User: The target is a putative oxygenase from Actinomycetes, or possibly one domain of it.

Target sequence: MTTATLDRAAAIERFRRDGFANAGPVLAPDAIARLKAGAERLITRFTDEGLRSDDYWNFPVEGDERPVLYRVHNLEKQDWAPERDLLHREELAQLAAAFVDGPVVPTAYALVLKEPYRAAEVPWHRDRVNVGPRTVCNLSICLDDAGPHNGCLEAVPGSHLLPDDAEVAKVRATGPVVPVPVSQGDVVVHDVRLVHGSGPNANGSWRRTIVIEYADPAAPPAP

Starting minibinder, 64 residues: MTEVDKLAVETIKIIEGLAPEMREFMLKKLSIGLNNPKLKEESVRQHFIISKESAKNGGSGPFQ

Predicted structure:
Amino acid sequence: MTTATLDRAAAIERFRRDGFANAGPVLAPDAIARLKAGAERLITRFTDEGLRSDDYWNFPVEGDERPVLYRVHNLEKQDWAPERDLLHREELAQLAAAFVDGPVVPTAYALVLKEPYRAAEVPWHRDRVNVGPRTVCNLSICLDDAGPHNGCLEAVPGSHLLPDDAEVAKVRATGPVVPVPVSQGDVVVHDVRLVHGSGPNANGSWRRTIVIEYADPAAPPAP
Amino acid sequence: MTEVDKLAVETIKIIEGLAPEMREFMLKKLSIGLNNPKLKEESVRQHFIISKESAKNGGSGPFQ
Repeated sequence: MTTATLDRAAAIERFRRDGFANAGPVLAPDAIARLKAGAERLITRFTDEGLRSDDYWNFPVEGDERPVLYRVHNLEKQDWAPERDLLHREELAQLAAAFVDGPVVPTAYALVLKEPYRAAEVPWHRDRVNVGPRTVCNLSICLDDAGPHNGCLEAVPGSHLLPDDAEVAKVRATGPVVPVPVSQGDVVVHDVRLVHGSGPNANGSWRRTIVIEYADPAAPPAP
Repeated sequence: MTEVDKLAVETIKIIEGLAPEMREFMLKKLSIGLNNPKLKEESVRQHFIISKESAKNGGSGPFQ
């Protein structure tokens, strides 16, 4: 059994226990570099070229003419081939299936963004509660290093196991709350039932993340 | 009632169904957009469309 195989098994155990785990790199470094360059091109269309569409989710900022971009929705449908094809790499689906311990299909793709200095916090929440634990996960391909300085994920370990009606504010207050720091190229897997959030990016470095939702084909669709 | 008004009503109904923290966050962001005097009418319409789609996805999407 290889070190990489042991590391994968340990990450799966952490995911089952905690509702999230950093699985480390999955795609080769050159694939990550291509995804990062492609993501930069998508962002430039908004920031430099003035692109606006229903898929380019943004918030207005008081006193500023340029809104903050926080998501490119329907990422797989945007015009960024050939880099777009990397979203369909078998290694990603195989990872998600191993963590869910069952068959999965991708159901959503997004580029999630925290711009330097201007990105807001994400309020504490659960993505979905209409499915059981280990049925739907989000697979986050990290294009940048992230920590508390640029708004990394924070989570309450084990909160994916709580009842559907658990009060998020109470869960957060009880804690513990832990940060989920990452290095560029890492893949984080989290259960959609996990209580999580993230702080603002008050720093000069981007946090850019590709998120793919993978669901058991038998799971009900998103509400 | 204008097209933007109809979209605003639809958007607020969906936001009101969110958990309290996400509801408060989305209403605050919506208010900031509506009170920005530099926004053109088309940008206001798009702000509501995006807010509606975001709220359908739990307010901030699958990862946040």

What is the site like?

Reply: The binder's second and third helices lie against the target's W57, F59 and neighbouring loops, while its tail reaches toward target R71 and S198. All structures and binding outcomes here are computed predictions, not measurements.

User: What does I49H do to the binder?

Reply: I49, in helix 3, rests against target D54. With histidine, the modelled interface improves greatly. H49 hydrogen-bonds to the D54 backbone and also touches target W57, so it probably helps by combining a polar group with a flat ring. This design becomes the parent, the best so far, on which mutations are made until another surpasses it.

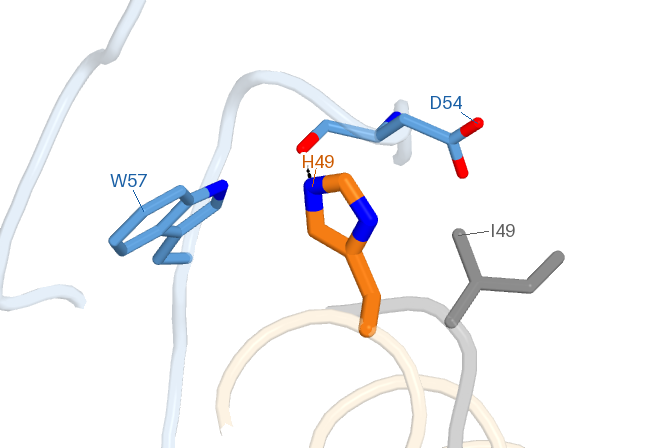
I49H beside target D54 and W57, with the old side chain gray, the new one orange and target residues blue. These views use one predicted model apiece and draw its polar contacts as dashes; the description keeps to bonds found in a majority of the models.

User: And P62S, in the tail?

Reply: P62 touches target W57, and its backbone hydrogen-bonds to target R71. The modelled interaction is about the same, so the parent stays. Serine keeps the backbone bond, and binder F63 picks up W57, perhaps compensating for the proline.

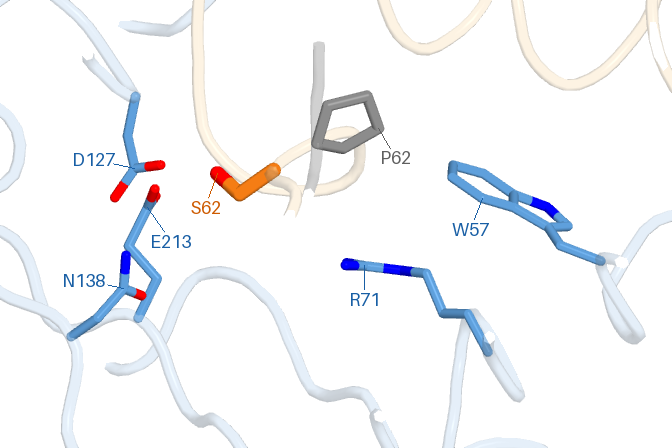
P62S with target W57, R71 and D127.

User: What about Q46K?

Reply: Q46, in helix 3, hydrogen-bonds to the backbone of target N58. The modelled interface deteriorates sharply, and the binder has no reliable placement. Lysine probably cannot reproduce the bonding geometry of glutamine's neutral amide.

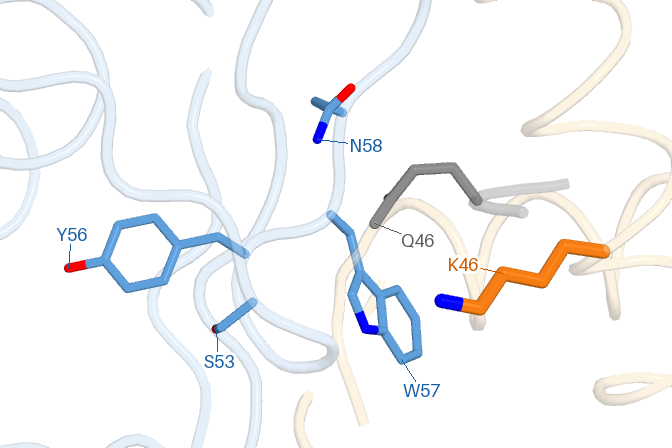
Q46K overlaid on the parent's pose, near target W57 and N58.

User: How do S43W and H49N fare together?

Reply: S43, in helix 3, touches target P60, while H49 meets target D54 and W57. The modelled interaction gets weaker. W43 adds target P67 and a hydrogen bond to N58, but binder Q46 loses its hold on N58. N49 keeps the D54 bond without the packing. Either loss could be responsible.

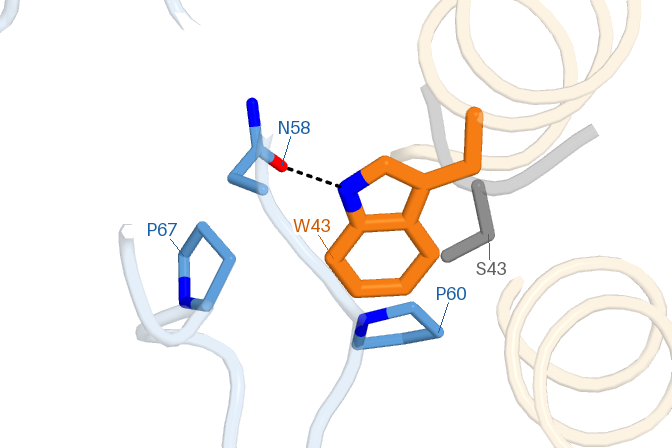
S43W among target N58, P60 and P67.

User: What happens with H49I and P62L?

Reply: Both old residues touch target W57, with H49 also bonding to D54 and P62 to R71. This design's modelled interface deteriorates badly. I49 merely touches D54, and L62 meets target Y70 instead. Undoing the earlier histidine gain probably explains much of this, leaving leucine's share unclear.

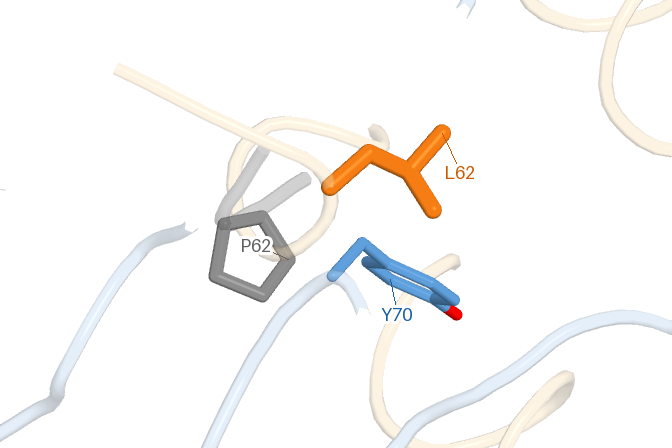
P62L near target Y70, with the parent overlaid on the new pose.

User: And K38M with H49Y?

Reply: K38, in helix 3, forms a salt bridge with target E65, and H49 bonds to target D54. The modelled interaction becomes far weaker, with no dependable pose. The lost charge, tyrosine's bulk or both may be to blame.

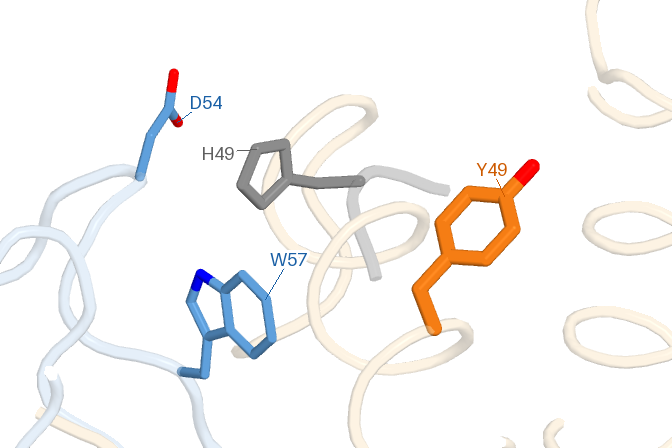
H49Y overlaid on the parent's pose, beside target D54 and W57.

User: What about I32K with Q64I?

Reply: I32, in helix 2, lies along target P60, V61 and E62, and the terminal Q64 hydrogen-bonds to target S140. The modelled interface deteriorates severely, and the binder's position is uncertain. One mutation puts charge at a packing position and the other removes a polar group, so either could matter.

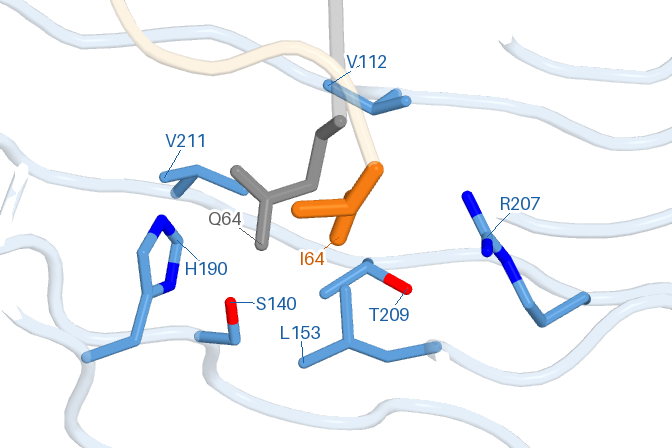
Q64I with target S140, L153 and R207.

User: What does H49W do alone?

Reply: It replaces the ring that sits against target D54 and W57. The modelled interaction gets much weaker. The binder shifts, and W49 lands on target F59. Tryptophan seems too large to fit where histidine makes its hydrogen bond.

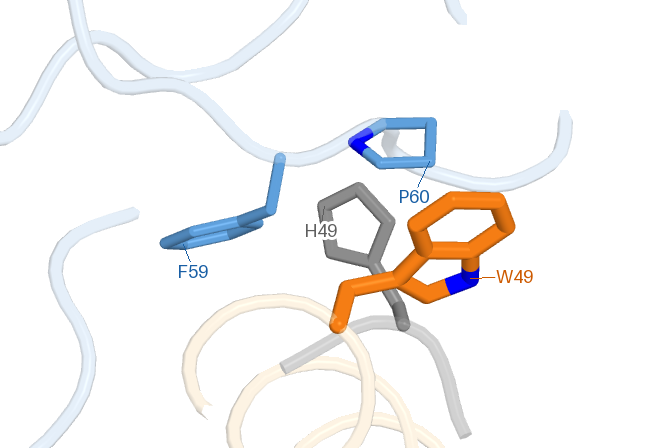
H49W near target F59 and P60, with the parent overlaid on the new pose.

User: How about E21K and K29A, in helix 2?

Reply: E21 touches target V168 and bonds to the A169 backbone, while K29 leans on target F59. The modelled interface deteriorates greatly. K21 only grazes target P123, A29 still reaches F59, and binder Q46 loses target N58. Lysine cannot accept a hydrogen bond as glutamate does, a plausible cause, though the shorter A29 may contribute.

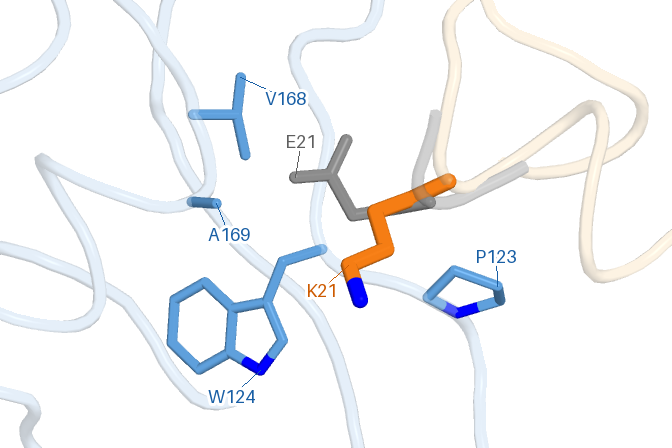
E21K with target P123, V168 and A169.

User: And K29Y?

Reply: Here tyrosine replaces the lysine against target F59. The modelled interaction is essentially unchanged, and the parent is kept. Y29 retains F59 and adds target A120, suggesting that this position does not need a charge.

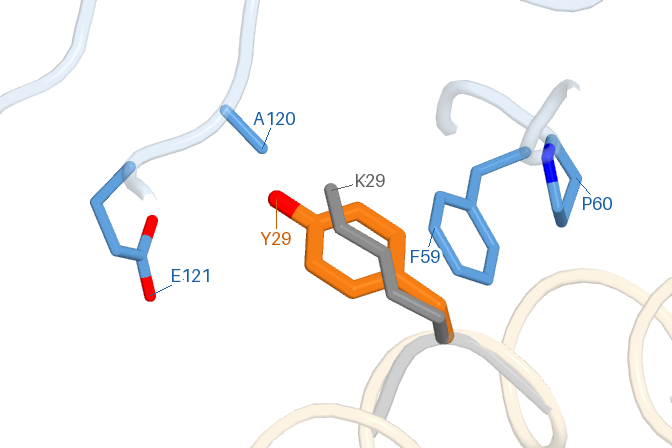
K29Y beside target F59 and A120.

User: What comes of H49I with F63L?

Reply: H49 holds target D54 and W57. F63, in the tail, touches target F59 and Y70, and its backbone bonds to H125. The modelled interaction is far weaker. I49 loses the hydrogen bond and W57, while L63 moves to target V112, V122 and H196. Reverting position 49 could account for the drop by itself.

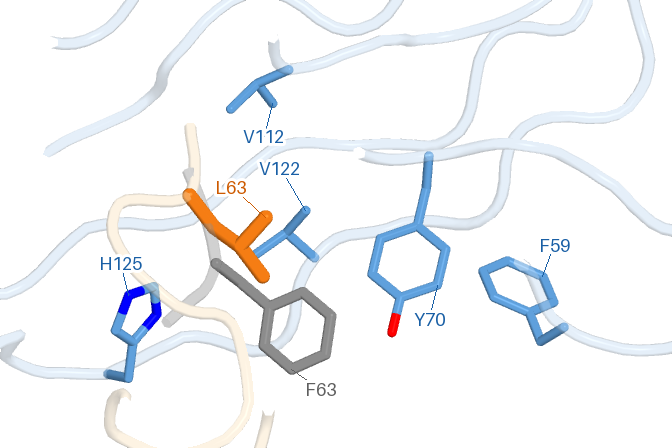
F63L among target F59, Y70, V112 and V122.

User: And H49T with F63K?

Reply: The same contacts are at stake: target D54 and W57 for H49, and F59, Y70 and H125 for F63. The modelled interface improves, and this design becomes the parent. T49 touches only W57. K63 forms a salt bridge with target E213, lies against D127 and bonds through its backbone to R71. A positive charge among acidic residues is a likely benefit, but neither mutation is tested alone.

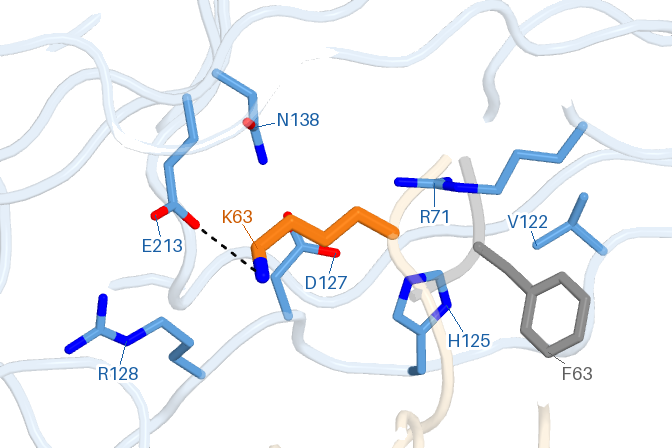
F63K with target R71, D127 and E213.

User: What does P62S do in this parent?

Reply: P62 still touches target W57. This time the modelled interface deteriorates sharply. S62 leaves W57 and makes a backbone bond to target H125, while binder Q64 gains a bond to target R207. With F63 no longer there to cover W57, the tail may depend more on proline's packing and rigidity.

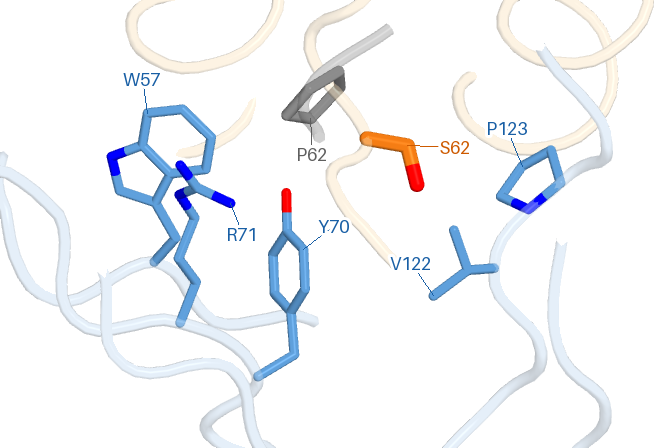
P62S with target W57, Y70 and R71.

User: And Q46K in this background?

Reply: Q46 now touches target W57 as well as bonding to the N58 backbone. Again the modelled interaction gets much weaker, and no trustworthy pose emerges. The same result in both parents suggests that the amide is an anchor.

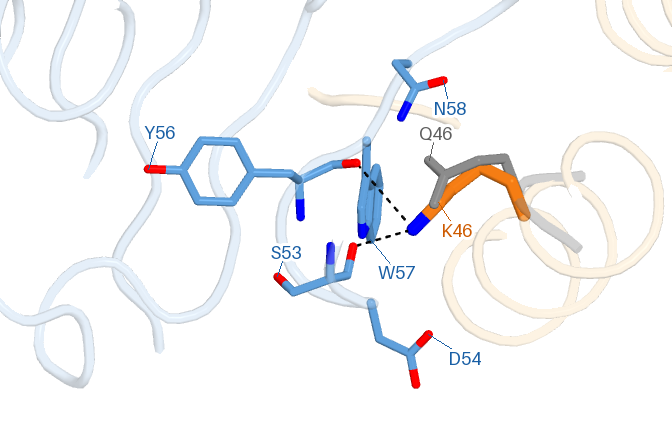
Q46K near target Y56, W57 and N58.

User: What about M26F with N35K?

Reply: Both are in helix 2, where M26 meets target F59 and N35 has no consistent partner. The modelled interface deteriorates severely, leaving the placement unresolved. A rigid ring may not fit where flexible methionine does, although an effect of N35K cannot be excluded.

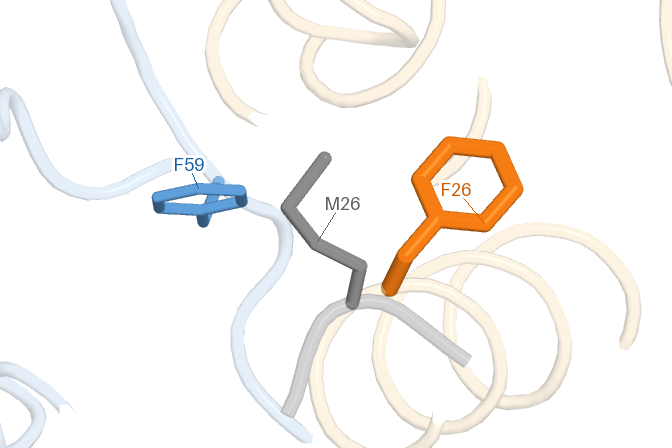
M26F overlaid on the parent's pose, beside target F59.

User: How does E53R fare?

Reply: E53, in helix 3, rests on target W57. The modelled interaction gets weaker. R53 keeps W57 and adds a hydrogen bond to target H73, while binder K63 loses target D127. These contacts do not clearly explain the decline.

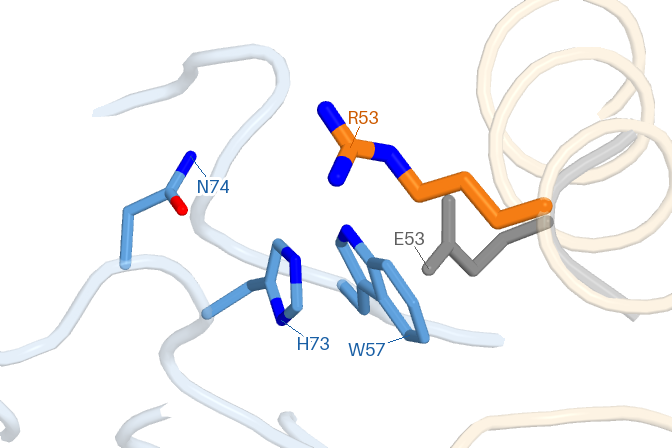
E53R with target W57, H73 and N74.

User: And D5E with M26F?

Reply: D5, in helix 1, makes no lasting contact with the target, and M26 lies against target F59. The modelled interaction is far weaker, without a reliable pose. Both M26F designs behave alike, which points toward phenylalanine without isolating it.

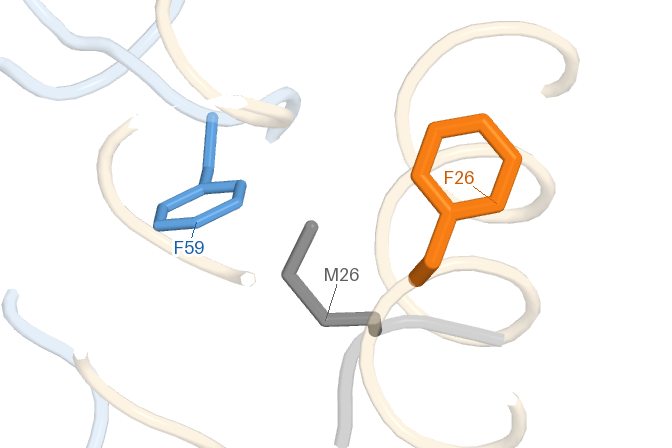
M26F and target F59, with the variant placed on the parent's pose.

User: What does T49R do?

Reply: T49 sits against target W57. With arginine, the modelled interface deteriorates. R49 gains a salt bridge to target D54 but leaves W57, so the charge pair apparently does not make up for compact packing there.

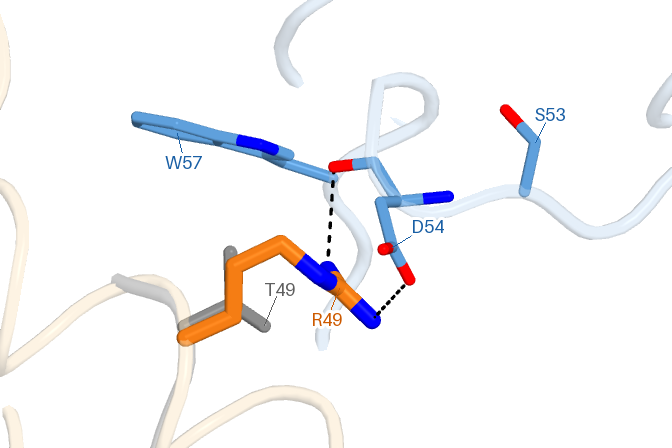
T49R near target S53, D54 and W57.

User: Which design is best overall?

Reply: The one from H49T with F63K. It differs from the start by I49T and F63K, and its modelled interaction is far stronger.

Its sequence: MTEVDKLAVETIKIIEGLAPEMREFMLKKLSIGLNNPKLKEESVRQHFTISKESAKNGGSGPKQ

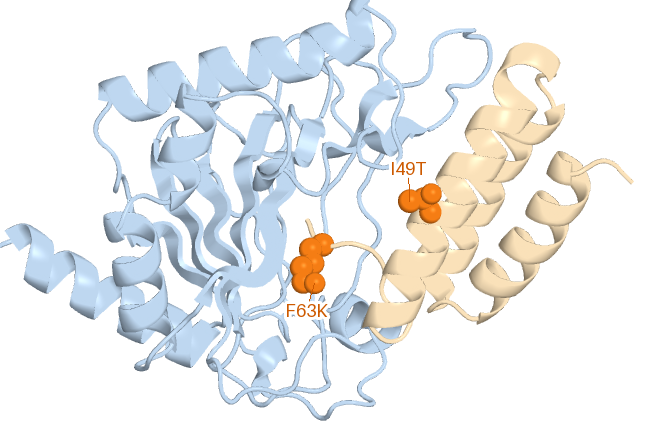
The final complex, with the target pale blue, the binder pale orange and the side chains changed from the start as orange spheres.

User: So what does this target want from a binder?

Reply: The predictions favor close packing around the target's W57 and F59. Binder Q46, T49, I50, E53 and P62 surround W57, while F25, M26, K29, H47 and I50 cover F59, and I32 lies on the adjoining loop. Polar links ring this core: binder Q46 to the target's N58 backbone, E21 to its A169 backbone, and salt bridges from binder K38, E42 and K63 to target E65, R52 and E213, respectively.

On the binder, they favor a modest polar side chain at 49 that reaches W57: histidine, or threonine when paired with lysine at 63. They also favor keeping glutamine at 46, probably methionine at 26, and proline at 62 alongside T49 and K63. Position 29 accepts lysine or tyrosine.

They argue against lysine at 46, arginine at 53, and isoleucine, tryptophan or arginine at 49. Phenylalanine at 26, tyrosine at 49 and the loss of E21, I32, K38 or Q64 also look risky, though that evidence comes only from paired mutations. An added hydrogen bond or salt bridge need not strengthen the modelled interaction, and a mutation that is harmless in one parent can be costly in another.